# An antibody Fv against a Psychrobacter thioredoxin family protein

The target is a thioredoxin family protein from Psychrobacter, or possibly one domain of it: MHNGNNIKALRARIIEASPNLCSAESSDKWWLLGTSGCHLCEIAEQLMVRFQSVQPITYENVDIADFNEDLMMEFATTIPVILTPSKRLDYPFSVMDLQQLLAHN

The starting Fv, numbered sequentially along each chain, is: VH: EVQLVESGAEVKKPGSSVKVSCMASGGTFSSLIISWVRQAPGQGLEWMGGISIKFDKTNYAQKFQGRVTITADASTSTVYMELSSLRSEDTAVYYCARLRIIRLGNRLVSDLDVWGQGTTVTVSS VL: QSALTQPASLSGSPGQSITISCSGSSSDVDLIDYVSWYQQHPGKAPKLIIYDVSKRPSGVSDRLSGSKSGTTASLTISGLQAEDEADYYCSSGGNLHNSVFGGGTKLTVL

A model of the two together, with the target as the first chain:
Amino acid sequence: MHNGNNIKALRARIIEASPNLCSAESSDKWWLLGTSGCHLCEIAEQLMVRFQSVQPITYENVDIADFNEDLMMEFATTIPVILTPSKRLDYPFSVMDLQQLLAHN
Amino acid sequence: EVQLVESGAEVKKPGSSVKVSCMASGGTFSSLIISWVRQAPGQGLEWMGGISIKFDKTNYAQKFQGRVTITADASTSTVYMELSSLRSEDTAVYYCARLRIIRLGNRLVSDLDVWGQGTTVTVSS
Amino acid sequence: QSALTQPASLSGSPGQSITISCSGSSSDVDLIDYVSWYQQHPGKAPKLIIYDVSKRPSGVSDRLSGSKSGTTASLTISGLQAEDEADYYCSSGGNLHNSVFGGGTKLTVL
């Protein structure tokens, strides 16, 4: 798991690059970073929907295509990525990984 | 004008490891994303993993997780793929290829637009 | 389990047109949105011939064209020639780093 201060700074950079994200409304949400046409991103979202049905989390899809070139390339080889307010989890991940992420958030 | 040149053929015993090199020229090494794709005799192409050199980020196919390691050495402009615990089923041609990411309007696409010549690895006792 | 399905082999006569299909499963239809195609002659590395469904890299013959409809991407080779005899792979790069390949099609020119 990444350092919480590093994740806070990363989420701030993403908010600046993503005009559809509102920092106040998104501050507690999990973000699922991906892009359209991404097969693994669809698999990851299916897992998130199943997890959300039994656990009290909220998440948003964040499209890295909205980012400037440098930020987009930072994630291009790691999507899908879950970014919570304090933690980062890169694919592959399981339901158990999501449970651990929730427990330590 | 990026070119990729791979190391020569290898003959290995089961249980050993192989490390294949991929030397890049004709571009900015640190900006490359290199994928590894293998092809067993008479079979199709199978993606193994890749590395984003600028960010030192690797990703691996689940099938190879724990057996494959991809690294880069900027001083020699070379990417390495090491496959451990070799089995006869690992007999294949191993390719490195540049992953190109293209922004097309509001979407991203990728492809493998430059390929190495391939490295034949034979695993036999 | 390949998420992209291609016929294993096809054949055609010189001068004819032939079409190679690449289909996503019903659960993976988005895979063909950004398909690329690779040509591989025996003993050689694959070569990118079509990207983003229908675009040709510099130096690729305009006899090769790509399209998609529904859940299927297609590679069409018109004016078939002996040098078109090769293996052809479709691939999806929609997740940017993990390439998903079809099983390949061996094209024979008779």

All structures and outcomes here come from computation, and none reflects a measured affinity.

## The light-chain loops and heavy CDR3

Round 1 combines heavy N106G, light D28S and light H97N. The variant scores above the start and becomes the working design. Heavy 106 only grazes target A65, and light 28 only grazes target H39, before and after. Light N97 gives up the histidine's contacts with target T77 and T78. Elsewhere, light Y34 settles against target S36, and light N95 gains packing and a hydrogen bond to the backbone of target I79. These indirect gains may explain the result, but no single mutation can be credited.

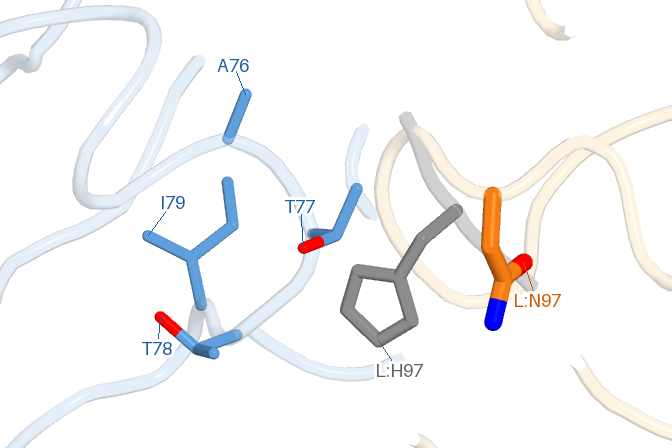
Light H97N near target T77 and T78, with the old side chain gray, the new one orange and target residues blue. Only one of the repeated predictions is pictured each time, with dashes for its possible hydrogen bonds; the discussion ignores those that don't recur across predictions.

Round 2 tries heavy I101P with light D33E and Y34F. It ranks far worse and is dropped, with no reliable complex to inspect. Heavy I101 had rested against target M72 and M73, and proline both shortens that reach and constrains the loop. Light Y34F removes the hydroxyl that bonded to target S36, while light D33 had no lasting contact. The individual costs cannot be separated.

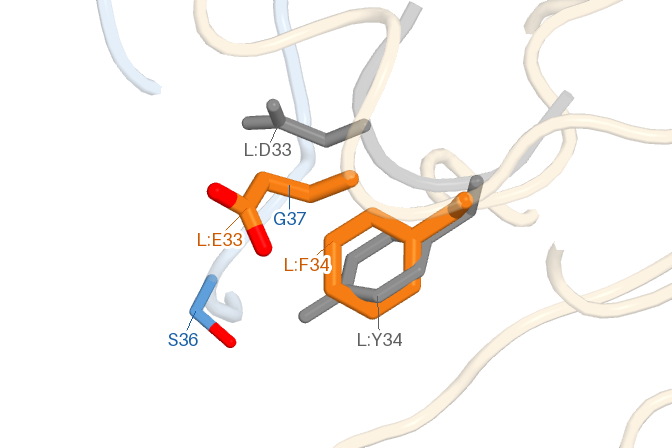
Light Y34F and D33E near target S36 and G37.

With heavy L108D, light Y34F and light L96I, round 3 scores far below the working design, which stays. The binding geometry is again unresolved. Heavy L108 had nestled against target I64, A65 and M72, a nonpolar patch where burying a carboxylate should be costly. Light L96I moves the branch point of a side chain touching target T35, A76 and I79, and the bond from light Y34 is again removed.

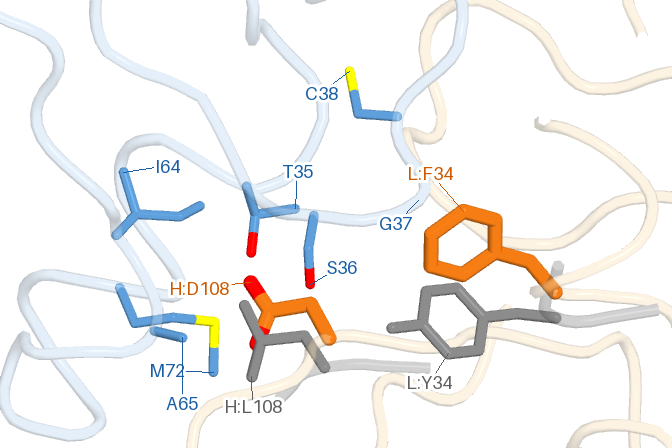
Heavy L108D and light Y34F laid onto the earlier design's pose, near target S36, G37, I64, A65 and M72.

Round 4 brings heavy I33V, K54I and L108T. Predicted affinity falls sharply, no dependable placement emerges, and the set is discarded. Valine shortens heavy 33, which touched target M73 and T77. Isoleucine cannot keep the salt bridge from heavy K54 to target D70. Threonine at heavy 108 is shorter and more polar than leucine, so it probably covers the target I64 patch poorly.

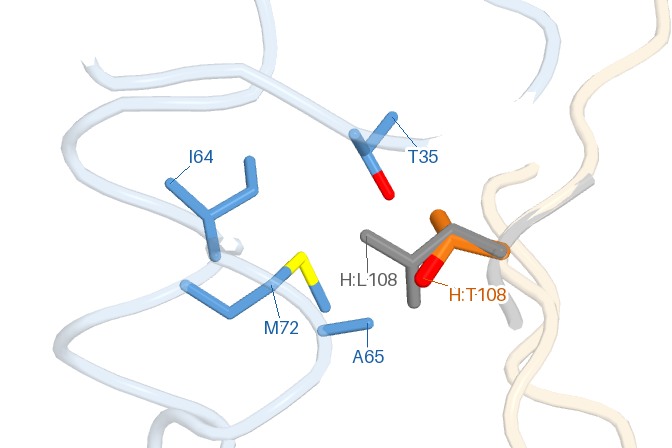
Heavy L108T laid onto the earlier design's pose, beside target I64, A65 and M72.

## Around target T77 and I79

In round 5, heavy K57T, light Y34S and light N97H together rank better and are carried forward. Heavy K57 had sat near target R88, one positive charge beside another. Threonine removes that likely repulsion, hydrogen-bonds to target T77 and leans on target T78. The restored light H97 touches target T77 again. Light S34 loses the tyrosine's contacts with target S36 and G37, so these appear dispensable, and the lost hydrogen bond alone is a weak explanation for rounds 2 and 3.

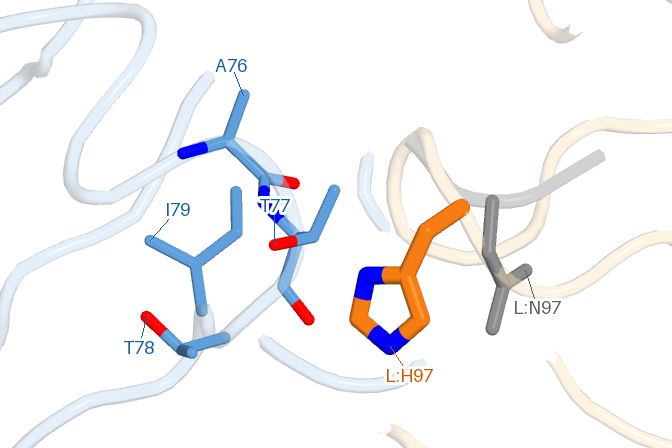
Light N97H beside target T77 and T78.

Round 6 introduces heavy K54R, heavy L108Y and light N95L. The variant is predicted to bind far worse and is set aside, its pose uncertain. Arginine keeps the charge that paired with target D70, but tyrosine may be too bulky for the site of heavy L108. Light N95 had touched target L40 and bonded to the backbone of target I79, a bond that a leucine side chain cannot make.

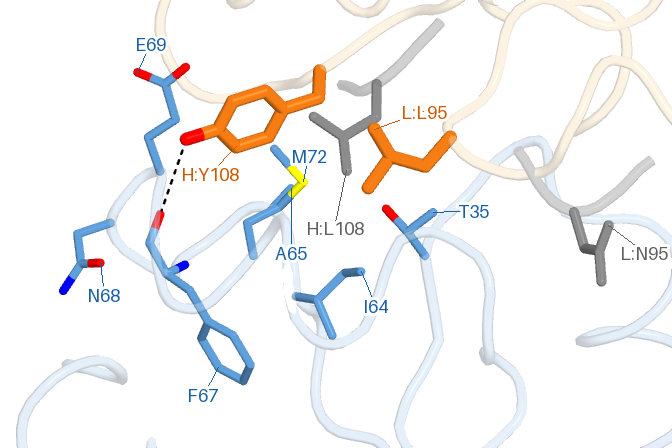
Heavy L108Y and light N95L, with target I64, A65 and M72 among the residues drawn.

Light S28N, D33N and L96R make up round 7, which scores below the working design and is not kept. Light N28 gains a hydrogen bond to target H39, and light N33 loses only a faint touch on target G37. Light R96 leaves the leucine's site among target T35, A76 and I79, reaching instead to target L40 and the backbone of T78 and Y91. Heavy S52 also loses target T77, and heavy I101 loses target M72. The new hydrogen bonds apparently do not repay the lost packing.

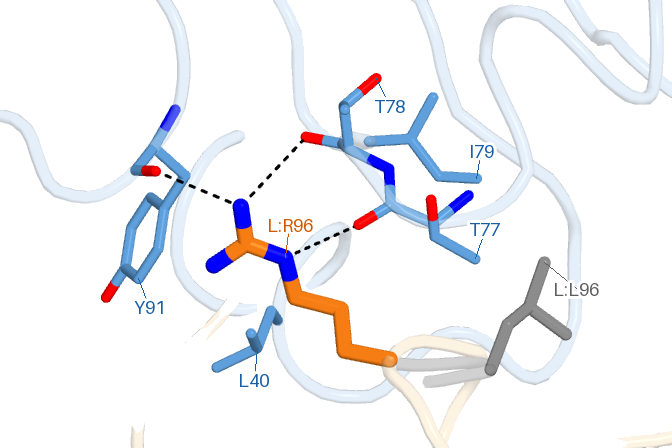
Light L96R near target L40, T78 and Y91, with the old binder laid onto the new pose.

## Target H39 and L40, and the helices nearby

Round 8 pairs heavy K54R with light D30H and ranks about the same, so the working design stands. Heavy R54 preserves the salt bridge to target D70. Light H30 trades the aspartate's hydrogen bond and packing with target H39 for contact with target E42. Unless the effects cancel, both mutations are tolerated, which makes heavy K54R an unlikely cause of the drop in round 6.

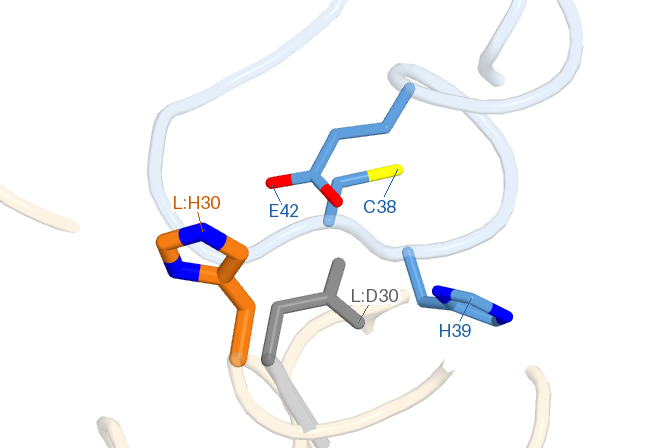
Light D30H beside target H39 and E42.

Light L31I and N95S, in round 9, leave predicted affinity essentially unchanged and are not adopted. Light I31 slips away from target H39, and light D30 loses its hydrogen bond there. Light S95 still touches target L40 but no longer bonds to the backbone of target I79. These contacts seem individually inessential, at least with a small polar residue at light 95.

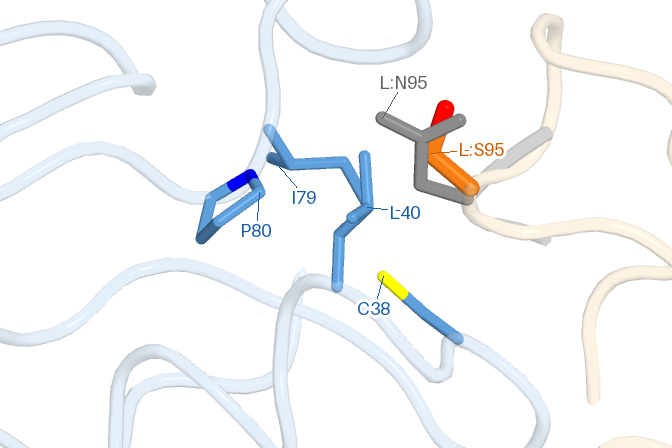
Light N95S near target L40 and I79.

Round 10 combines heavy I33M, K54R and L108Y. It scores far below the working design, yields no trustworthy pose, and is dropped. Methionine puts a longer, flexible chain where heavy I33 met target M73 and T77. Since heavy K54R appeared tolerated, the mutation shared with round 6, heavy L108Y, is the leading suspect, though it is never tested alone.

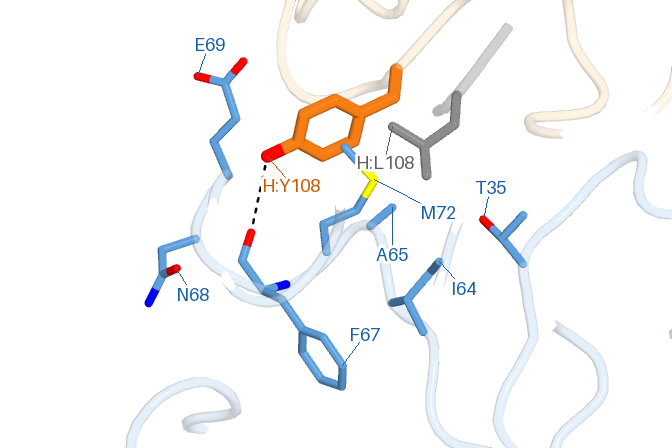
Heavy L108Y beside target I64, A65 and M72.

In round 11, heavy D111I and light G94L are computed to be favorable, and the variant becomes the working design. Heavy 111 has no lasting target contact in either form. Light G94 had offered only a backbone-to-backbone hydrogen bond with target H39. Leucine keeps it, extends the backbone pairing to target L40, and lays its side chain against both residues. This added fit plausibly explains the gain, although heavy I111 could help indirectly by shaping its loop.

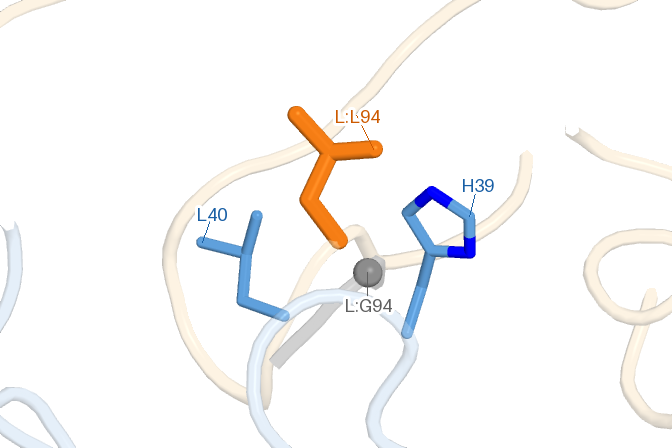
Light G94L against target H39 and L40.

## The heavy and light CDR3 loops

Round 12 tests heavy R103I, heavy L108K and light L94T. The variant ranks far worse, cannot be placed with confidence, and is discarded. Isoleucine cannot reproduce heavy R103's salt bridge to target E69 or its hydrogen bonds to the backbone of target A65 and F67. Lysine brings charge to the nonpolar site of heavy 108, and threonine offers target H39 and L40 less surface than light L94 did. Any of these could contribute.

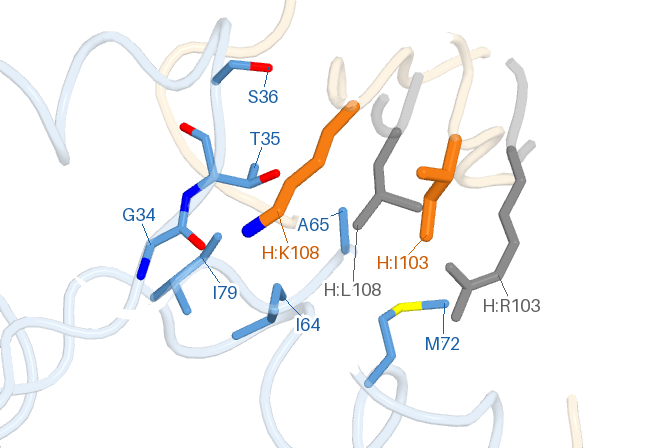
Heavy R103I and L108K laid onto the earlier design's pose, near target I64, A65 and M72.

With heavy R107T and light L94R in round 13, predicted affinity falls steeply, and neither is kept. Heavy 107 only brushes target S36 either way. Light R94 abandons target H39 and L40 for G37 and the backbone of S36. Light N95 takes over bonding to the backbone of target H39 and L40, and heavy I101 gains target A76, but light D30 loses target H39 and E42. The arginine seems to shift the light-chain loops out of their former fit.

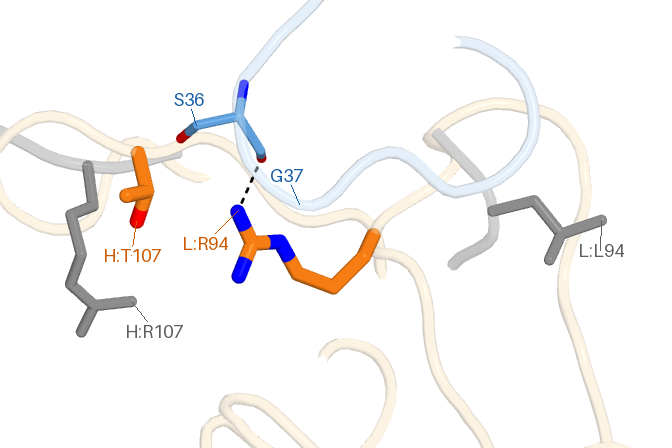
Light L94R and heavy R107T near target S36 and G37, with the old binder laid onto the new pose.

Round 14 applies heavy L108M, light G93Q and light L96N. It is predicted to bind far worse and is rejected. Heavy M108 keeps target I64 and M72 but exchanges A65 for T35. Light 93 remains in only faint contact. Light N96 bonds to the backbone of target A76 while losing T35 and I79, echoing round 7's trade of nonpolar packing for polar contact. Despite some gains elsewhere, heavy I33 loses target M73 and heavy I101 loses target M72, suggesting a looser hold on that helix.

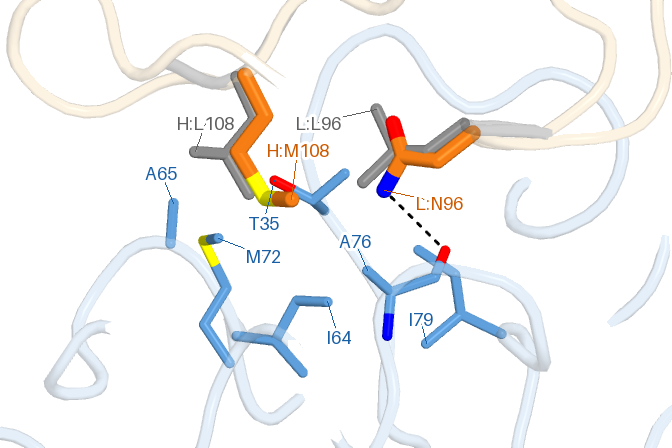
Heavy L108M and light L96N among target T35, I64, M72, A76 and I79.

Heavy I101L, heavy R107E and light N95F, in round 15, score far below the working design, which is retained. Heavy L101 holds target M73 but not M72, and heavy E107 stays peripheral. Light F95 leaves target L40 and I79 and only skims A76 and T77. Heavy I33 and T57 also lose their packing against target T77 and T78, respectively. Given that serine was tolerated at light 95, the ring may simply be too large.

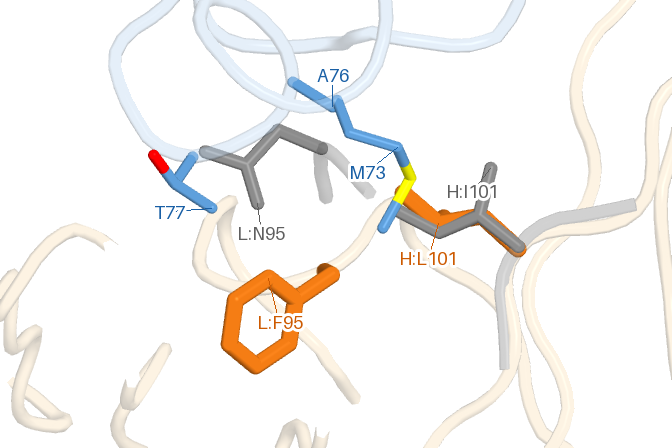
Light N95F and heavy I101L near target M73, A76 and T77, with the old binder laid onto the new pose.

Round 16 joins heavy I101L with heavy G106D and light L31F. It ranks far worse and is dropped. This time heavy L101 keeps both target M72 and M73, and light F31 still meets target H39, where light V29 gains contact and light D30 loses it. Heavy D106 lies at the fringe of target D63 and A65, so charge repulsion is possible. These modest changes do not explain so large a fall.

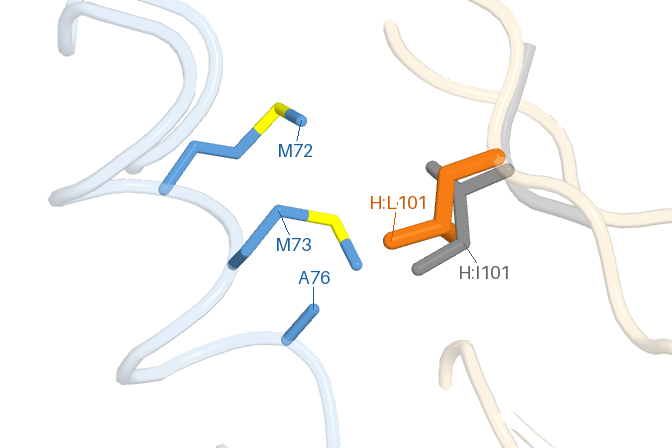
Heavy I101L beside target M72, M73 and A76.

## What the target wants from a binder

The best design overall comes from round 11. It ranks far better than the start, has a confidently predicted interface, and carries heavy K57T, N106G and D111I with light D28S, Y34S and G94L.

Its sequence is: VH: EVQLVESGAEVKKPGSSVKVSCMASGGTFSSLIISWVRQAPGQGLEWMGGISIKFDTTNYAQKFQGRVTITADASTSTVYMELSSLRSEDTAVYYCARLRIIRLGGRLVSILDVWGQGTTVTVSS VL: QSALTQPASLSGSPGQSITISCSGSSSSVDLIDSVSWYQQHPGKAPKLIIYDVSKRPSGVSDRLSGSKSGTTASLTISGLQAEDEADYYCSSGLNLHNSVFGGGTKLTVL

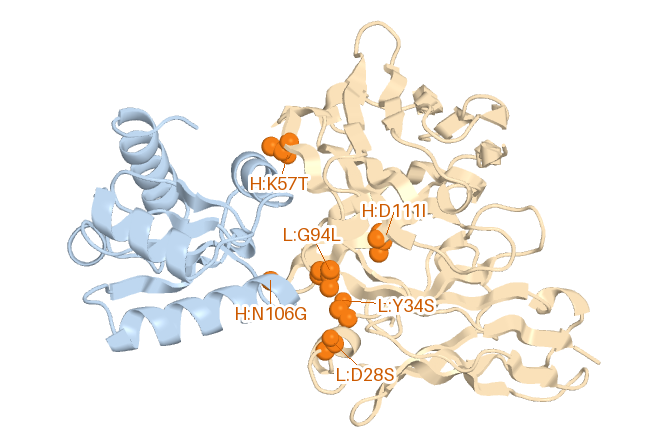
The final complex, with the target pale blue, the binder pale orange and side chains that differ from the start as orange spheres.

The predictions favor nonpolar side chains of the right shape at the core: heavy L108 against target I64, A65 and M72, heavy I33, F55 and I101 around target M73, light L96 against target T35, A76 and I79, and light L94 against target H39 and L40. Every variant replacing heavy I33, I101 or L108, or light L94 or L96, ranks worse, though always with other mutations present.

Around this core, the favored design has heavy R103 pairing with target E69 and nearby backbone, small neutral hydrogen-bonding residues at heavy 57 and 59 for target T77, and a small polar residue at light 95. Heavy 54 appears to accept lysine or arginine, and light 30 and 34 seem to allow some latitude.

The predictions argue against charge or polarity at the leucine sites, bulky side chains at light 95 or heavy 108, and a positive charge near target R88. A new hydrogen bond appears to be a poor trade when it costs nonpolar packing.